# Fitting a minibinder to a bacterial toxin

The target is a bacterial toxin, or possibly one domain of it, and the binder is an 83-residue miniprotein.

Target sequence: MLFVESHHFTKTLLDHLTDEEYRGLQERLISTPTAGDVMPGCGGLRKIRHGDPRRGKGRRGGIRIIYLYLPEPHWLFLLDLYGKDEQDDLTPQEKRILARLAGQIKDEVRTRLIKRTR

Starting binder: MLDLDGWRVSLIRRRDGRDELPARAEIRPPQRPGRGRTRVLDLVLEDPDRPDRVRRRRIEVTAEDGLAEALERVQEEAERFLR

The site spans the toxin's first strand, Met1 to Glu5, a neighboring nonpolar patch around Trp75 and Phe77, and a helix bearing Glu108, Arg112 and Arg116. The binder pairs its own first strand with the toxin's and lays a helix alongside.

All structures and effects on binding described here come from computational prediction, not laboratory tests. Each round alters the current lead, the best design so far.

## The paired strands and their flanks

The binder's Asp19 touches the target's Ile30, hydrogen-bonds through its backbone to Arg23 and sits near the like-charged Glu27. Does asparagine in place of Asp19 undermine what the starting design does well? No, it is predicted to build on it, and the substitution is carried forward. Asn19 only grazes the target's Glu27 and Ile30, so the gain probably comes from relieving charge repulsion.

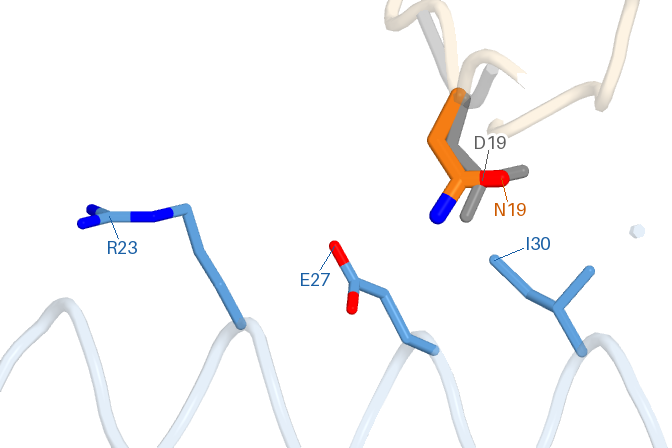
Asparagine (orange) in place of Asp19 (gray), with the target's Arg23, Glu27 and Ile30 in blue. Only one of the repeated predictions is pictured each time, with dashes for its possible hydrogen bonds; the text counts only contacts that most of the models share.

The binder's Trp7 lies against the target's Val4 through His7 and Leu101, while its Leu71 nestles among the target's Leu2, Val4, Trp75 and Phe77. Is glutamate in place of Trp7, with isoleucine in place of Leu71, worth pursuing? No, predicted binding is worse. Glu7 merely brushes the target's Glu5 and Ser6, whereas Ile71 keeps the same partners. Losing the broad aromatic ring is the likelier cause, though the substitutions are not tested separately.

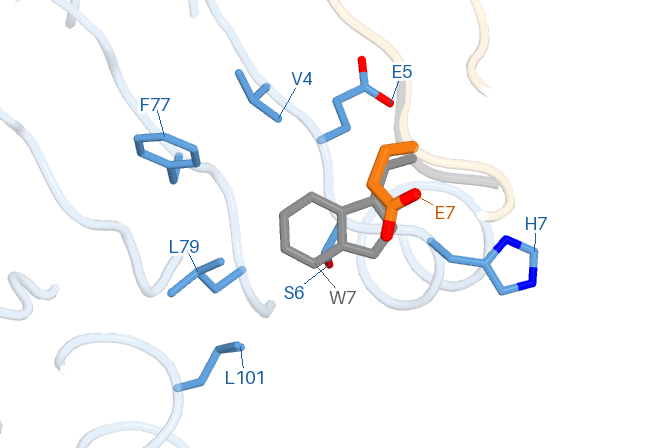
Glutamate in place of Trp7, with target residues including Val4, Glu5, Ser6, His7 and Leu101.

The binder's Ile12 pairs its backbone with the target's Met1 and rests on Phe3, Gln26 and Ile30. With valine in place of Ile12, does the binder become less sticky? No, it is modelled as about equally sticky, and the lead keeps isoleucine. Valine loses the target's Gln26 but preserves the other contacts, which apparently suffice.

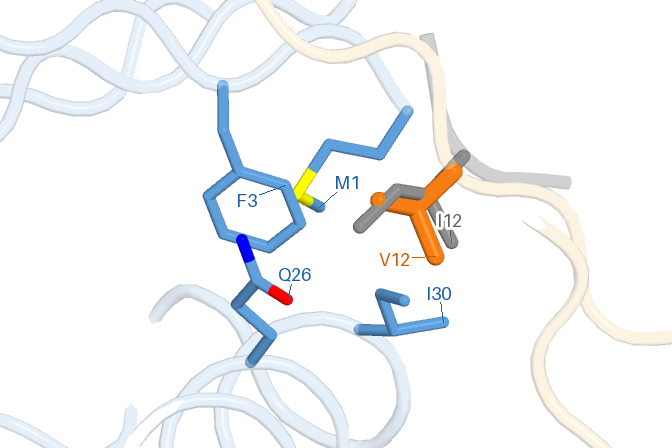
Valine in place of Ile12, with the target's Met1, Phe3, Gln26 and Ile30.

## The binder's helix

The binder's Leu67 leans on the target's Phe77 and Ile105, and its backbone hydrogen-bonds to Glu108. Does alanine in place of Leu67 undermine the current lead? Yes, predicted binding falls sharply. The backbone bond survives, but the side-chain contacts vanish, and the binder's Leu2 loses the target's Gln104 and Ile105. A lone methyl group probably leaves a gap that loosens the surrounding packing.

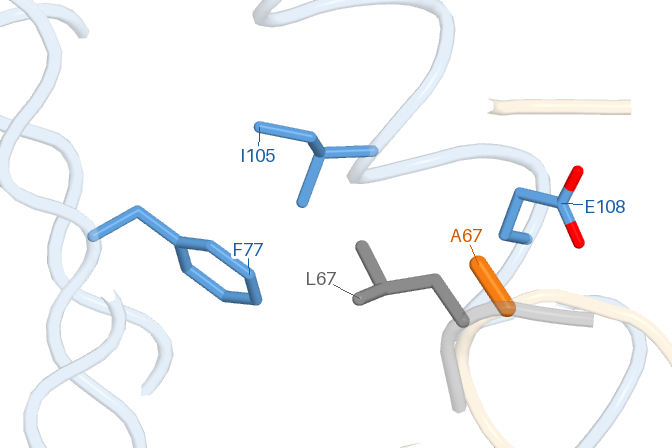
Alanine in place of Leu67, with the target's Phe77, Ile105 and Glu108.

The binder's Gly66 hardly meets the target's Glu108, while its Gln75 touches the target's Leu2 and hydrogen-bonds to Trp75. Is alanine in place of Gly66, with glutamate in place of Gln75, worth pursuing? Yes, it is predicted to bind better, and both substitutions join the lead.

The backbones of the binder's Ala66 and Ala68 now hydrogen-bond to the target's Glu108, and its Asp65 forms a salt bridge with the target's Arg112. Glu75 keeps glutamine's contacts and also presses against the target's Trp75. Alanine may steady the start of the helix, but either substitution could be responsible.

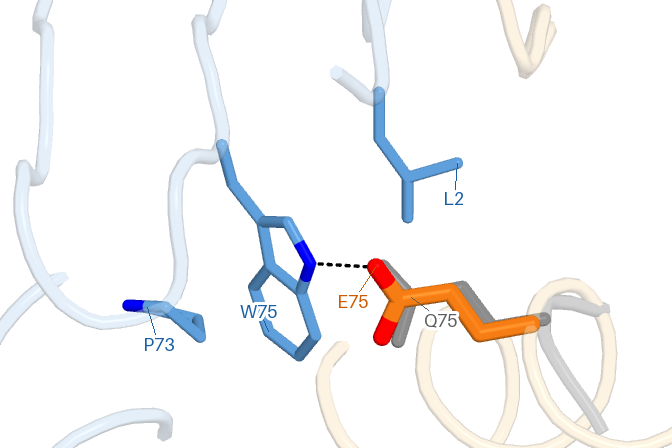
Glutamate in place of Gln75, with the target's Leu2, Pro73 and Trp75.

## Across the binder's sheet

The binder's Asp5 skims the target's His7, and its Val9 sits against the target's Leu2. With glutamine in place of Asp5 and glutamate in place of Val9, does the binder become less sticky? Yes, far less in the prediction, and the pair is dropped. No reliable bound arrangement emerges, so new contacts cannot be read. A charge forced against the target's nonpolar Leu2 is a plausible but unproven cause.

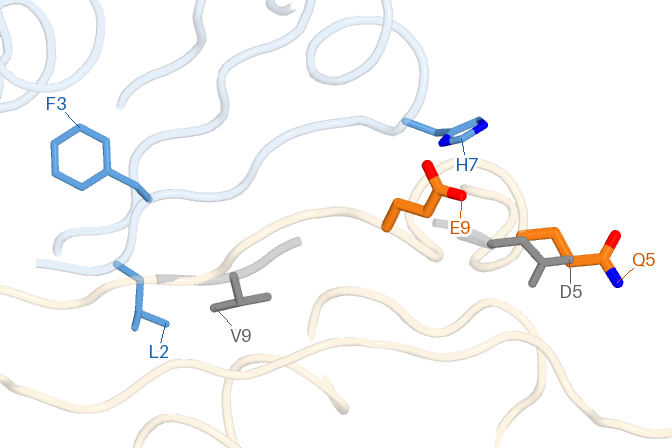
Glutamate in place of Val9 and glutamine in place of Asp5, overlaid on the earlier design's pose, with the target's Leu2, Phe3 and His7.

Beside Val9 and its contact with the target's Leu2, the binder's Ser10 pairs backbones with the target's Phe3. Do alanine in place of Val9 and proline in place of Ser10 undermine the current lead? Yes, computed binding is much worse. Ala9 scarcely reaches the target, and Pro10 touches the target's Glu5 but loses the bond to Phe3. The binder's Ile12 also loses its backbone bond. Proline lacks an amide hydrogen and probably unzips the pairing, although the smaller alanine may contribute.

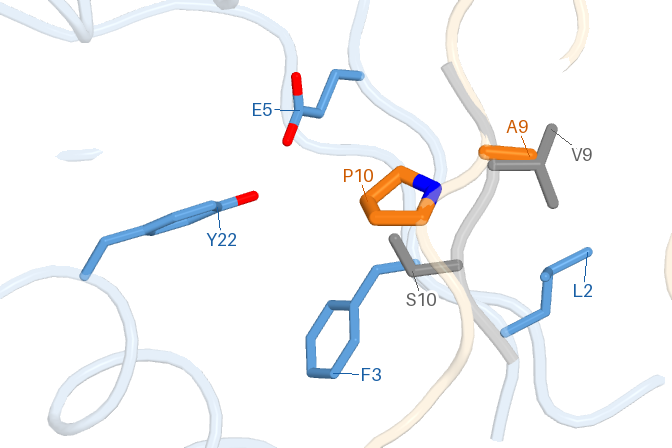
Proline in place of Ser10 and alanine in place of Val9, with the target's Leu2, Phe3, Glu5 and Tyr22.

The binder's Asn19 grazes the target's Glu27 and Ile30, and its Ala66 backbone bonds to the target's Glu108. Is proline in place of Asn19, with glycine in place of Ala66, worth pursuing? No, it is expected to bind worse. Pro19 rests on the target's Glu27, but the binder's positions 66 and 68 lose their bonds to Glu108, and its Asp65 loses the salt bridge. These contacts arrive and leave with Ala66, suggesting that it organizes them, though proline may carry its own cost.

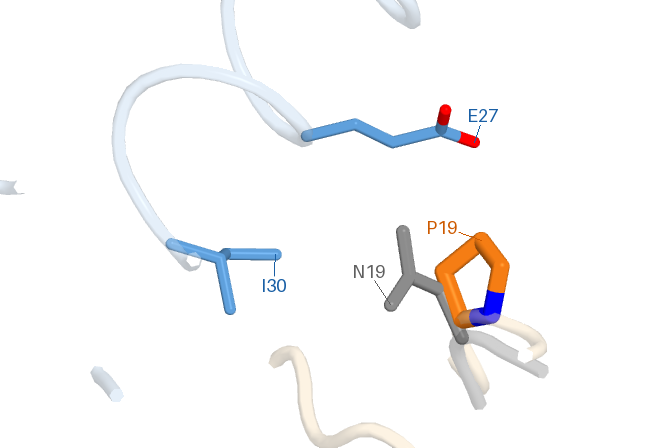
Proline in place of Asn19, with the target's Glu27 and Ile30.

Val40, in the binder's fourth strand, has no lasting contact with the toxin. With glutamate in place of Val40, does the binder lose stickiness? Yes, the predicted loss is large. Glu40 makes no lasting contact either, and modest shifts elsewhere do not explain the result. The charge may disturb the binder's own fold.

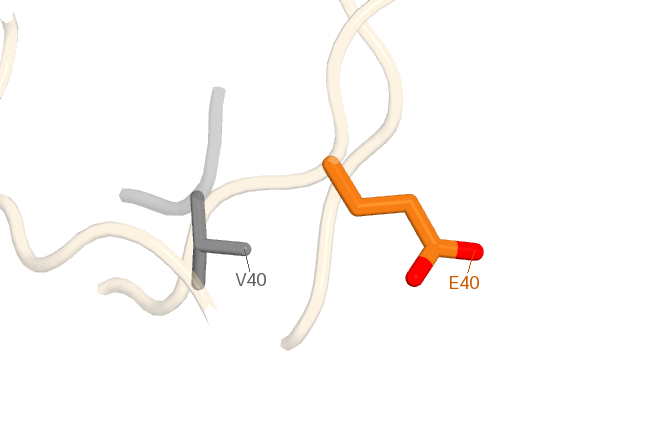
Glutamate in place of Val40, with the old binder overlaid on the new pose and no target residue near enough to draw.

The binder's Gly6 only brushes the target's His7. Does valine in place of Gly6 undermine the current lead? No, it keeps pace in the prediction, and glycine stays. Val6 lies against the target's His7 and pairs with its backbone, but the binder's Trp7 loses that histidine and its Leu67 loses the target's Ile105. These and other gains and losses may cancel.

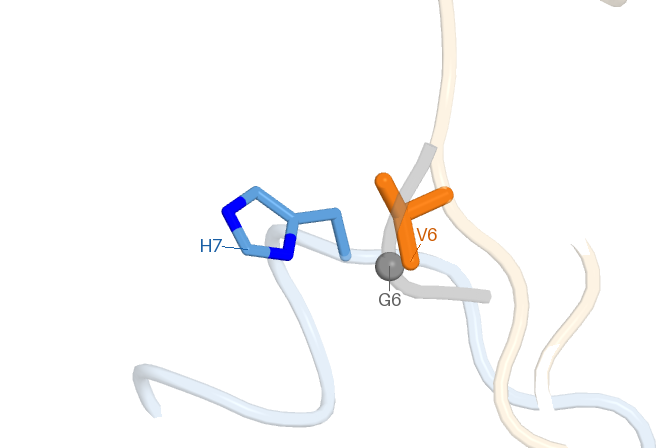
Valine in place of Gly6, with the target's His7.

Arg13, on the binder's first strand, has no consistent partner on the toxin. Is glutamate in place of Arg13 worth pursuing? Not for predicted binding, which is essentially unchanged, so arginine stays. Glu13 also finds no partner, which probably explains why the charge reversal is tolerated.

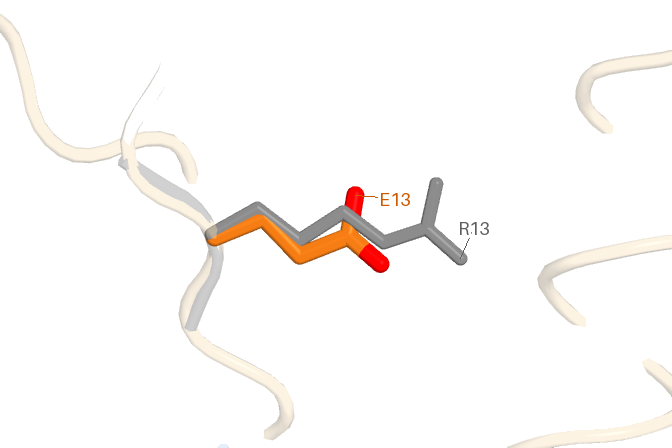
Glutamate in place of Arg13, with no target residue near enough to draw.

## Facing the toxin's charged helix

The binder's Glu72 touches the target's Trp75 and forms salt bridges with Arg112 and Arg116. With arginine in place of Glu72, does the binder become less sticky? No, it is computed to be about as sticky, and the lead is unchanged. Arg72 loses the bridges and lies against the target's Arg112 despite their like charges. The contacts do not explain this tolerance; perhaps water competes for these charges so well that the bridges add little.

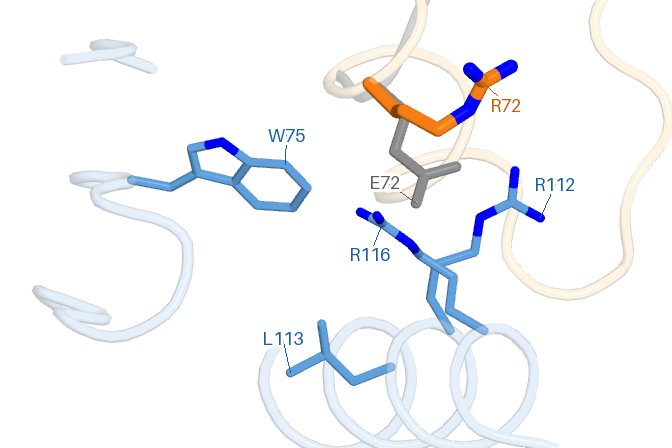
Arginine in place of Glu72, with the target's Trp75, Arg112, Leu113 and Arg116.

In the binder's loops, Asp5 skims the target's His7, while Asp65 touches the target's Glu108 and forms a salt bridge with Arg112. Do glutamate in place of Asp5 and tyrosine in place of Asp65 undermine the current lead? Yes, modelled binding weakens. The binder's Glu5 remains peripheral, and Tyr65 spreads over the target's Glu108, Thr111, Arg112 and Lys115 without the bridge. A small acid may suit this spot just before the binder's helix better than a bulky ring, though this round does not isolate it.

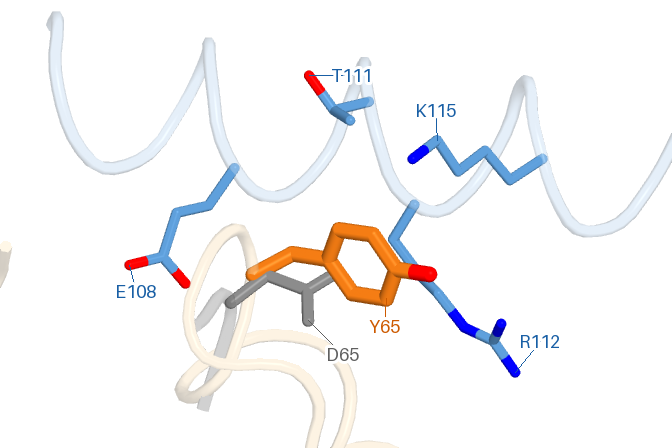
Tyrosine in place of Asp65, with the target's Glu108, Thr111, Arg112 and Lys115.

The binder's loop residue Leu4 has no stable target contact, and its helical Glu69 rests against the target's Arg112. Is phenylalanine in place of Leu4, with arginine in place of Glu69, worth pursuing? Yes, predicted binding improves, and both substitutions are kept. Phe4 just reaches the target's Glu108, while Arg69 lies against the like-charged Arg112. These contacts offer no clear explanation, and neither substitution can be credited alone.

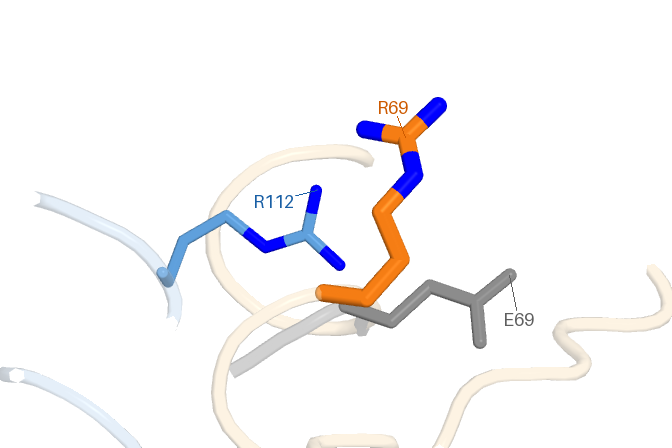
Arginine in place of Glu69, with the target's Arg112.

## The nonpolar side chains of strand and helix

The binder's Ile12 still meets the target's Met1, Phe3, Gln26 and Ile30, while its Leu67 now holds only the backbone bond to the target's Glu108. With valine in place of Ile12 and isoleucine in place of Leu67, does the binder become less sticky? Yes, according to the prediction, so neither is kept. Val12 again loses the target's Gln26; Ile67 keeps its bond and also leans on Glu108. Since valine alone is neutral in an earlier lead, suspicion falls on isoleucine, whose branch near the backbone may fit this helix poorly.

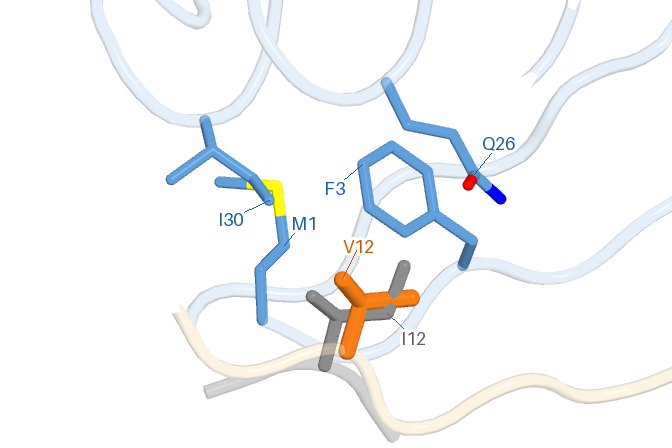
Valine in place of Ile12, beside the target's Met1, Phe3, Gln26 and Ile30.

The binder's Leu71 sits among the target's Leu2, Val4, Trp75 and Phe77. Does tyrosine in place of Leu71 undermine the current lead? Yes, predicted binding drops steeply. Tyr71 touches the same residues, but the binder's Leu67 and Ala68 lose their backbone bonds to the target's Glu108. The larger, more polar side chain probably nudges the helix out of position.

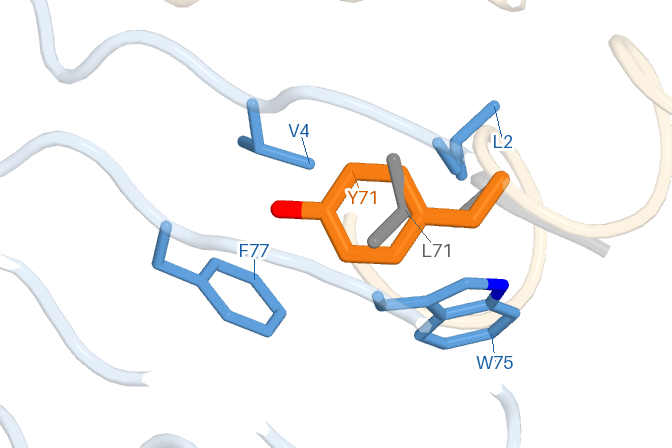
Tyrosine in place of Leu71, with the target's Leu2, Val4, Trp75 and Phe77.

## The whole interface

The best design has phenylalanine in place of Leu4, asparagine in place of Asp19, alanine in place of Gly66, arginine in place of Glu69 and glutamate in place of Gln75. It is predicted to bind far better than the starting design, with a confidently modelled interface.

Final binder: MLDFDGWRVSLIRRRDGRNELPARAEIRPPQRPGRGRTRVLDLVLEDPDRPDRVRRRRIEVTAEDALARALERVEEEAERFLR

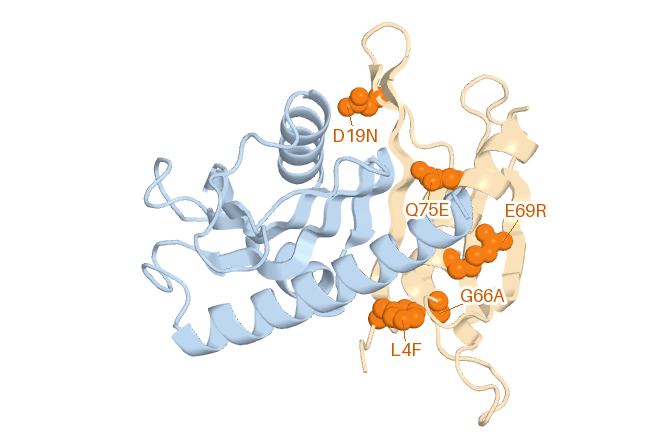
The final complex, with the target in pale blue, the binder in pale orange and side chains that differ from the start as orange spheres.

The predictions favor a binder strand whose positions 8, 10 and 12 pair with the backbone of the toxin's Glu5, Phe3 and Met1. Along it, they favor a large aromatic at 7, a nonpolar valine at 9, and isoleucine or valine at 12. A neutral amide suits binder position 19, near the toxin's Glu27.

Around the binder's helix, they favor leucines at 67 and 71, the latter filling the toxin's nonpolar patch, and a first turn that offers its backbone to the toxin's Glu108. Aspartate at 65, alanine at 66, glutamate at 75, and phenylalanine at 4 with arginine at 69 are supported only by paired substitutions. Charge at binder positions 13 and 72 appears to matter little.

They argue against shrinking the binder's Leu67, putting a bulky ring at 71 or placing an acid at 40, and, less certainly, against proline in the paired strand or acids at 7 and 9. Preserving the strand pairing and the seating of the helix appears to matter more for predicted binding than simply adding contacts.